Engineer: The target is a WGR domain-containing protein from Alphaproteobacteria: MDILISYDIADGNPDAHEPLLTAAEKEGLLYVWKGANYVNRLPNTTLWGIFDSAEAANEAFDRALKKVGRDLGYTVKLEKRATTPMGSSLVTSDTRKKPETR

The starting binder is a nanobody: EVQLVESGGGVVQPGGSLRLSCAASGFFFIYFDMSWVRQAPGKGPEWVSSIGFRGGNTLYADSVKGRFTISRDNSKNTLYLQMNSLRPEDTALYYCARDLYFLLPDGEPVSSQGTLVTVSS

Structure prediction before any mutation:
């Protein structure tokens, strides 16, 4: 099922926000959403993925968060998270790309 | 390491059939649209077919429509090309490619060795 995660993490030094996007991608959580016509950049601190459950998506997120903490040398604090199955979806983005049709 | 490994090529007579496979590893296959591309000796690459990441939205070059069928099994991270009614002009090195995403900052296609298909009497 398609899952959406919105989150806040505490500020830290070094910054954890961008490393978390990279680590999450390796767990199957993407900072873009593939619609019918475009790959769309999601709002900051919002991720999309295909998982068996919201719980599986949260586990992937937690693995990414733990990896970032190891890489940066401190525990990255999760302040807020909302995880939901996606229904019919409308995504507006000023940053989007049409898939290649080759 | 991102890898695409093609197999199933060989020598067949005109009118014969082959089924190509492409095994993917090192990335989340389920998020990528996939394509088959072929290159005949002395010619440039030619797009053959594409399939959407969910398994729908199949597209074919006019030269292969009705003869070739692209498919994928996301549980096995594998892309397929069923080739029927093969013709001598289908002789080429066949390789699979994943479509570039916004998430892939280098943007380069993953290199692969391909699988050779020779159609000759």
């Amino acid at each position: 099922m398609d899952i959406l995660i919105s989150y806040d993490i505490a500020d830290g030094n070094p910054d954890a926000h961008e490393p978390l996007l990279t680590a999450a991608e390796k767990e199957g959580l993407l900072y873009v959403w593939k619609g019918a016509n475009y790959v769309n950049r999601l709002p900051n601190t919002t991720l999309w993925g295909i998982f068996d459950s919201a719980e599986a998506a949260n586990e992937a997120f937690d693995r990414a968060l733990k990896k970032v903490g190891r890489d940066l040398g401190y525990t990255v604090k999760l302040e807020k998270r909302a995880t939901t199955p996606m229904g019919s979806s409308l995504v507006t983005s000023d940053t989007r790309k049409k898939p290649e049709t080759r | 390491e991102v890898q695409l490994v093609e197999s199933g090529g060989g020598v067949v007579q005109p009118g014969g059939s082959l089924r190509l496979s492409c095994a993917a590893s090192g990335f989340f296959f389920i998020y990528f649209d996939m394509s088959w591309v072929r290159q005949a000796p002395g010619k440039g690459p030619e797009w053959v077919s594409s399939i959407g990441f969910r398994g729908g939205n199949t597209l074919y070059a006019d030269s292969v429509k009705g003869r070739f069928t692209i498919s994928r099994d996301n549980s096995k991270n594998t892309l397929y090309l069923q080739m029927n009614s093969l013709r001598p002009e289908d002789t080429a090195l066949y390789y699979c490619a994943r479509d570039l995403y916004f998430l892939l900052p280098d943007g380069e296609p993953v290199s692969s060795q391909g699988t050779l298909v020779t159609v000759s009497s």

How does it sit?

Analyst: All structures here are models, so every effect on binding is computed rather than measured. Numbering is sequential along each chain, not by antibody convention.

In the binder's first recognition loop, CDR1, Tyr31 lies against target Gly28, Leu30 and the strand from Trp48 to Ile50, while Asp33 forms a salt bridge with target Lys34. In CDR2, Phe53 rests on target Lys34 and Trp48, and Arg54 pairs with target Asp2. CDR3 reaches the target's own Tyr31, Val32 and Thr95.

Engineer: Take binder Tyr31 to Trp with Phe102 to Leu. The tyrosine hydrogen-bonds to the target backbone at Gly28 and Ile50, and the phenylalanine touches target Thr95.

Analyst: Predicted binding is reduced, and the binder has no reliable placement. Tryptophan may be too bulky, but the two edits cannot be separated.

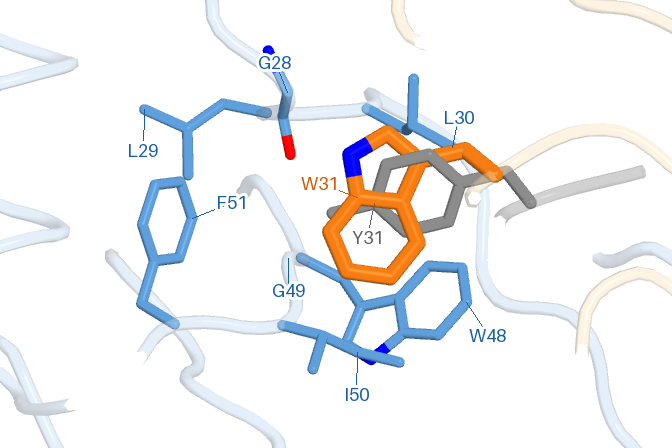
Binder Tyr31 (gray) to Trp (orange), with target residues including Gly28, Trp48 and Ile50 in blue. Here and below, any dashes link polar atoms that lie close in one sampled model; the description keeps to bonds found in a majority of the models.

Engineer: What about binder Ile30 to Ser with Leu103 to Met? Ile30 grazes target Ile50, and Leu103 meets target Tyr31 and Val32.

Analyst: Predicted binding is essentially unchanged. Serine still grazes Ile50, while methionine touches target Val32 and Arg96 and makes a backbone hydrogen bond to target Tyr31. One greasy side chain probably substitutes for another.

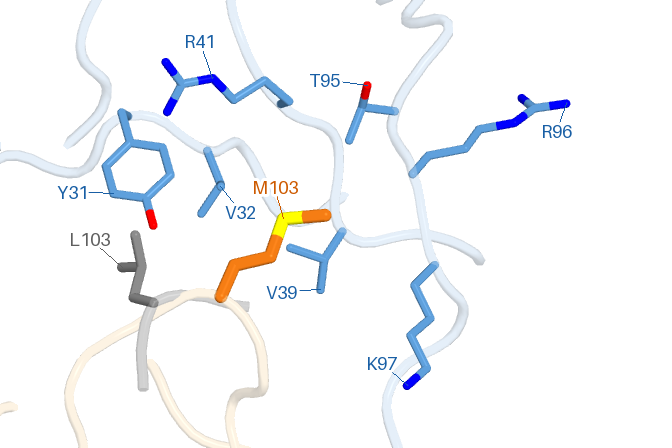
Binder Leu103 to Met, near target Tyr31, Val32 and Arg96.

Engineer: And binder Tyr31 to Ser, replacing the ring between target Gly28 and Ile50?

Analyst: That is predicted to impair binding. No dependable pose emerges. Serine keeps a hydroxyl but is probably too short to reach the same backbone groups or fill the space.

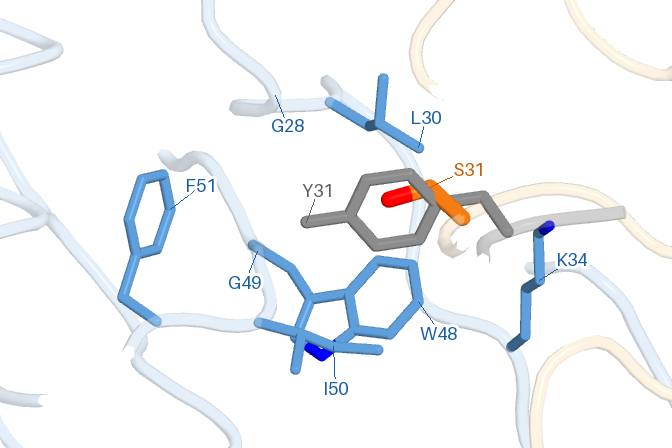
Binder Tyr31 to Ser, near target Gly28, Leu30 and Ile50.

Engineer: How about binder Leu103 to Asn, against target Tyr31 and Val32?

Analyst: Predicted binding stays about the same. Asparagine keeps only the contact with target Tyr31, suggesting that leucine's packing contributes little in this design.

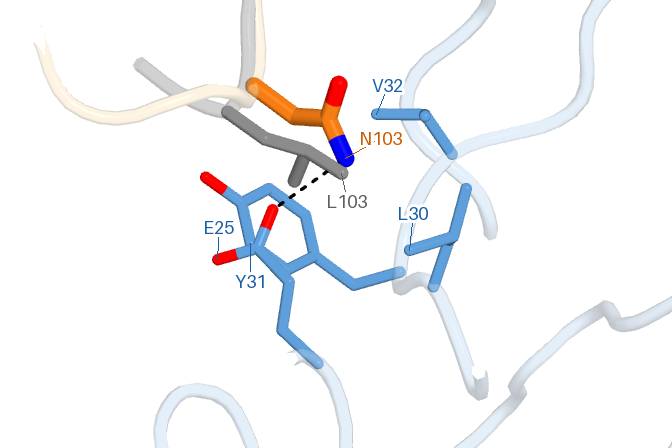
Binder Leu103 to Asn, beside target Tyr31 and Val32.

Engineer: Binder Arg54 pairs with target Asp2. What does Arg54 to Tyr do?

Analyst: The design is expected to be a weaker binder, with an uncertain position on the target. A neutral ring cannot form the salt bridge, which is the likely cost.

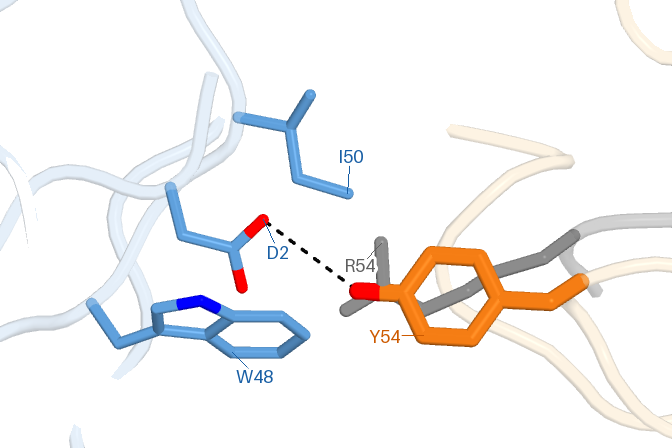
Binder Arg54 to Tyr, with target Asp2, Trp48 and Ile50.

Engineer: Consider binder Tyr31 to Leu with Tyr101 to Thr. The first bonds to the target backbone, and the second just brushes target Lys34.

Analyst: Predicted binding is roughly unchanged. Leucine keeps the packing but loses the hydrogen bonds to target Gly28 and Ile50, and binder Asp33 loses its salt bridge. Thr101 meets target Val39 and Lys97 and bonds to the backbone of Glu100, while binder Phe102 and Leu104 gain contacts with target Tyr31. Gains may offset losses. The start remains the running best.

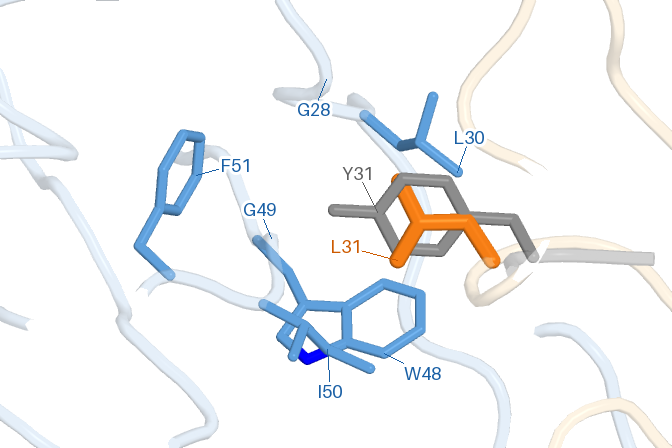
Binder Tyr31 to Leu, near target Gly28, Trp48 and Ile50.

Engineer: What of binder Tyr101 to Leu alone, at that glancing contact with target Lys34?

Analyst: Predicted binding is improved, and this becomes the running best. Leucine settles against Lys34, probably fitting the hydrocarbon stretch of the lysine better than the larger ring does.

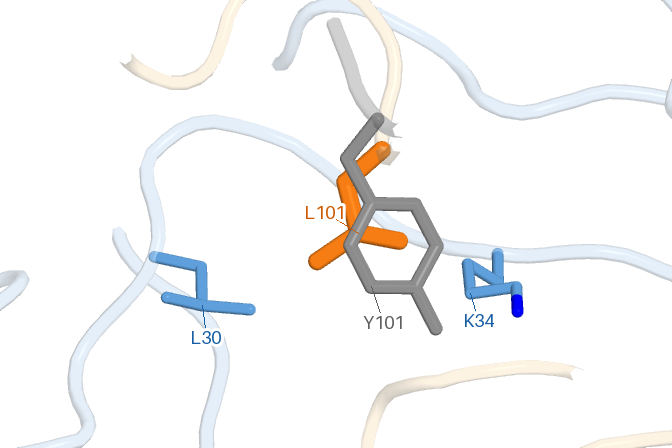
Binder Tyr101 to Leu, with target Leu30 and Lys34.

Engineer: With Leu101 carried forward, take binder Phe53 to Tyr, on target Lys34 and Trp48.

Analyst: The edit is predicted to impair binding, and leaves no trustworthy pose. Only a hydroxyl is added, so this spot may lack room or a partner for a polar group.

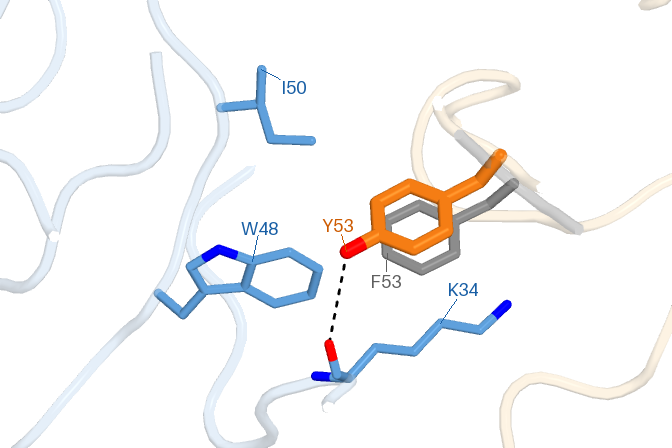
Binder Phe53 to Tyr, beside target Lys34, Trp48 and Ile50.

Engineer: And binder Asp33 to Ser with Leu104 to Pro? Asp33 pairs with target Lys34, and Leu104 lies on target Glu25, Leu30 and Tyr31.

Analyst: Predicted binding is greatly reduced, with no clear docking. Serine removes the charge and proline may distort CDR3, so either could be responsible.

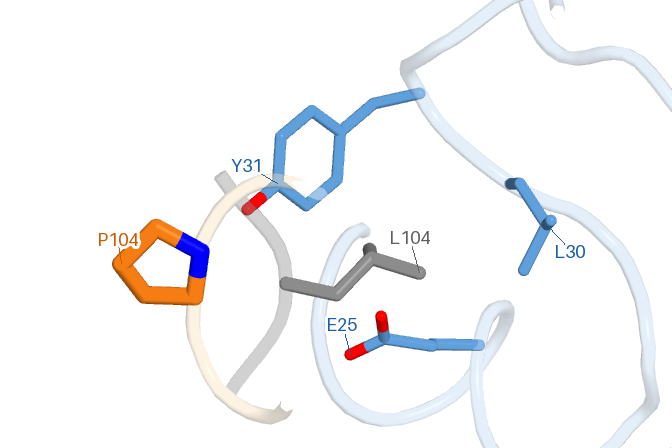
Binder Leu104 to Pro, near target Glu25, Leu30 and Tyr31.

Engineer: How about binder Phe53 to Gln with Leu103 to Tyr? Phe53 covers target Lys34 and Trp48, and Leu103 now touches target Tyr31, Val32, Arg41 and Thr95.

Analyst: This is expected to be a much weaker binder. Its placement is unresolved, so lost aromatic packing at 53 and crowding at 103 are only possibilities.

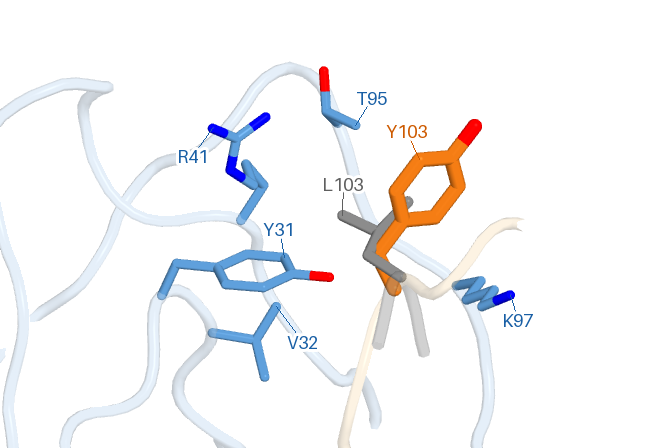
Binder Leu103 to Tyr, among target Tyr31, Val32, Arg41 and Thr95.

Engineer: Take binder Tyr31 to Ala with Asp33 to Ile, where the old residues hold the target's backbone and Lys34.

Analyst: Together they are predicted to impair binding severely. No reliable complex emerges, plausibly because CDR1 gives up its ring, hydroxyl and salt bridge at once.

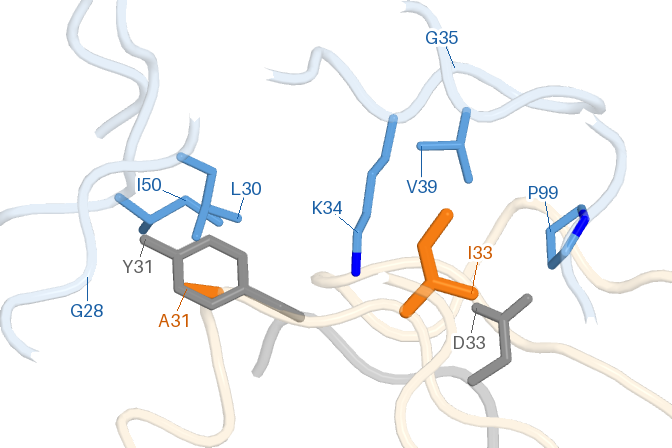
Binder Tyr31 to Ala and Asp33 to Ile, near target Gly28, Lys34 and Ile50.

Engineer: What about binder Asp99 to Asn with Phe102 to Tyr? Asp99 has no lasting target contact, and Phe102 now rests on target Lys97.

Analyst: Predicted binding is greatly improved, and both edits join the running best. Tyr102 spans target Val39, Lys97 and Pro99. Binder Leu103 gains contact with target Lys97 but loses a backbone hydrogen bond to target Tyr31. Broader packing may help, though Asn99, still without a steady contact, could act through charge or loop shape.

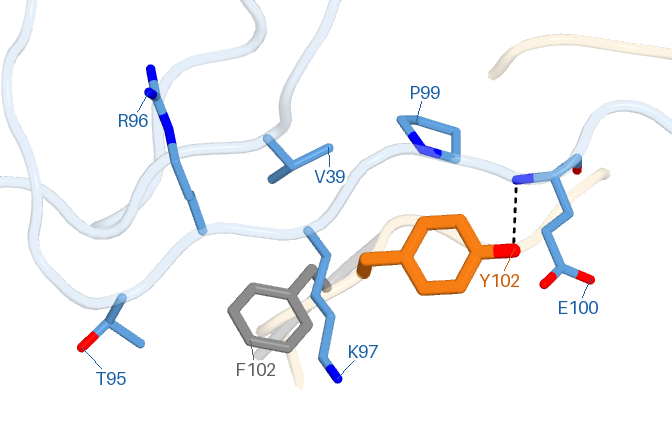
Binder Phe102 to Tyr, near target Val39, Lys97 and Pro99.

Engineer: Consider binder Phe28 to His with Tyr31 to Leu. Phe28 covers target Lys26, Glu27 and Gly28 at a helix end, and Tyr31 bonds to target Gly28 and Ile50.

Analyst: Predicted binding is sharply reduced. Histidine bonds to the backbone of target Glu27 and Gly28, but leucine makes none of the tyrosine's hydrogen bonds and loses touch with target Gly49. Those losses may outweigh the gain.

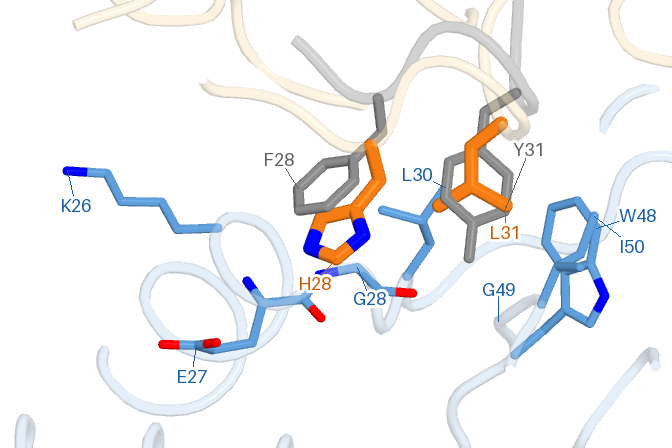
Binder Phe28 to His and Tyr31 to Leu, near target Glu27, Gly28 and Ile50.

Engineer: And binder Leu101 to Asn with Leu104 to Asn? The first sits on target Lys34, the second on target Glu25, Leu30, Tyr31 and Val32.

Analyst: A far weaker binder is expected. Asn101 has no steady contact, and Asn104 offers just a hydrogen bond to target Glu25, probably a poor exchange for the nonpolar packing.

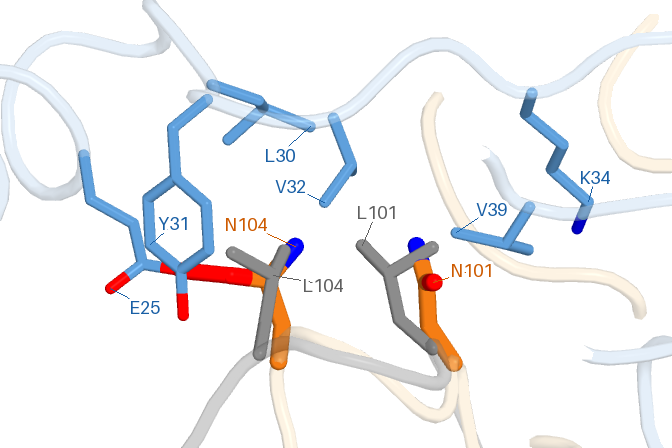
Binder Leu101 to Asn and Leu104 to Asn, with target Glu25, Tyr31 and Lys34.

Engineer: What if binder Leu101 to Asn comes with Tyr102 to Trp? The old pair covers target Lys34, Val39, Lys97 and Pro99.

Analyst: That is predicted to impair binding heavily. Asn101 only skims the target, and Trp102 retains just Lys97. Binder Leu103 and Leu104 also shed contacts, suggesting that the whole loop sits less snugly.

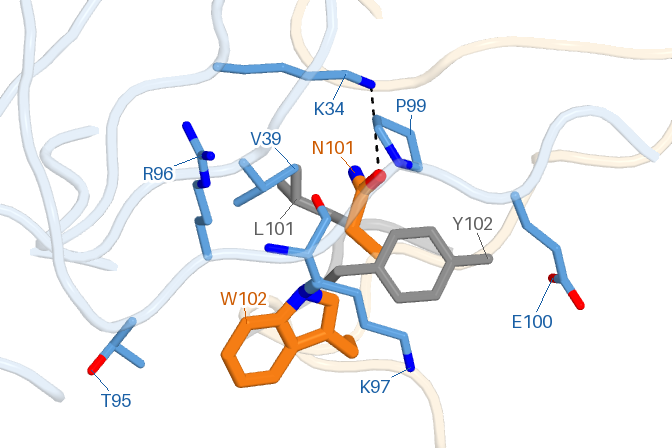
Binder Leu101 to Asn and Tyr102 to Trp, near target Lys34, Val39 and Lys97.

Engineer: How does binder Phe28 to His fare alone, over target Lys26 to Gly28?

Analyst: It leaves predicted binding about unchanged. Histidine touches target Lys26 and Gly28 and bonds to the Lys26 backbone. This points to Tyr31 to Leu as the costly edit in their earlier pairing.

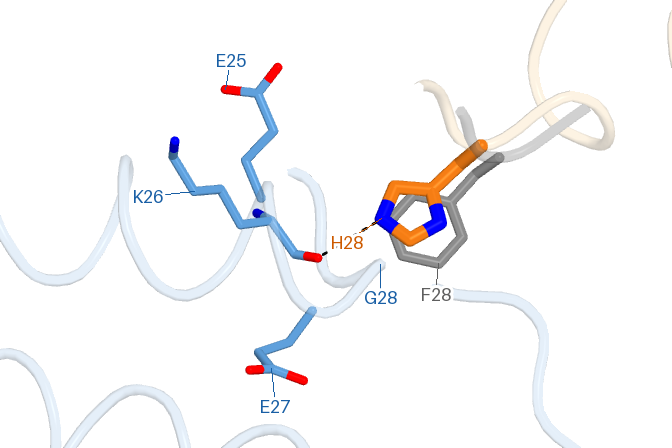
Binder Phe28 to His, beside target Lys26, Glu27 and Gly28.

Engineer: Take binder Phe53 to Glu with Leu104 to His. Phe53 meets target Lys34 and Trp48, and Leu104 the patch around target Leu30.

Analyst: Predicted binding is strongly reduced, and the pose is uncertain. Both edits put polar groups where nonpolar ones pack, a likely cost that cannot be assigned to either alone.

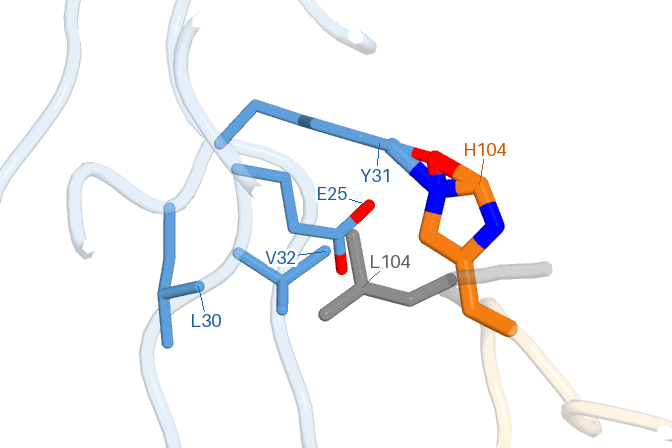
Binder Leu104 to His, near target Glu25, Leu30, Tyr31 and Val32.

Engineer: What about binder Phe28 to Ile with Tyr102 to Glu? Phe28 lies on the target's helix end, and Tyr102 on target Val39, Lys97 and Pro99.

Analyst: This is expected to be a stronger binder and becomes the running best. Ile28 only grazes the target. Glu102 keeps the tyrosine's packing partners and adds a hydrogen bond to the backbone of target Glu100. That bond, and a negative charge near Lys97, may help, though neither edit is isolated.

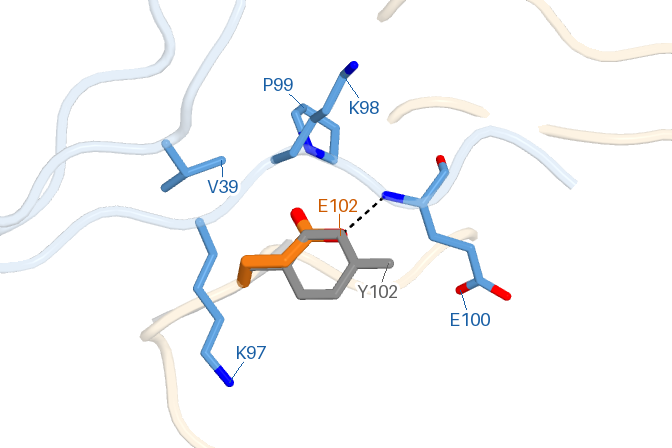
Binder Tyr102 to Glu, near target Val39, Lys97, Pro99 and Glu100.

Engineer: Which design is best overall?

Analyst: That one, with predicted binding greatly improved over the start. It carries Phe28 to Ile, Asp99 to Asn, Tyr101 to Leu and Phe102 to Glu: EVQLVESGGGVVQPGGSLRLSCAASGFIFIYFDMSWVRQAPGKGPEWVSSIGFRGGNTLYADSVKGRFTISRDNSKNTLYLQMNSLRPEDTALYYCARNLLELLPDGEPVSSQGTLVTVSS

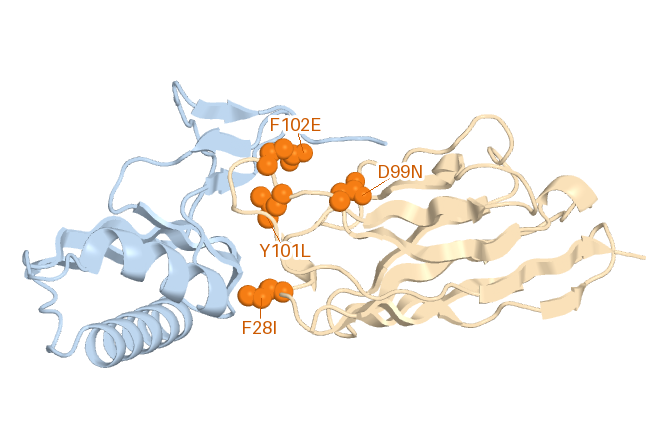
The final complex, with the target pale blue, the binder pale orange and side chains that differ from the start as orange spheres.

Engineer: So what does this target want from a binder?

Analyst: The predictions favor tyrosine at binder position 31, combining ring packing with hydrogen bonds to the target backbone at Gly28 and Ile50. Around it they favor Phe53 on target Lys34 and Trp48, and Arg54 opposite target Asp2. Binder Asp33 also seems worth keeping opposite target Lys34, though it is never edited alone.

In CDR3, they favor leucine at 101 against target Lys34, and probably at 104 against target Leu30 and Tyr31. The leading designs have glutamate or tyrosine at 102, reaching target Val39, Lys97 and Pro99, alongside binder Asn99. Binder positions 28, 30 and 103 tolerate some variation.

They disfavor shrinking or enlarging binder Tyr31, adding polarity at 53, removing the charge at 54, and putting polar side chains in place of the leucines at 101 and 104, although that last warning rests on paired edits.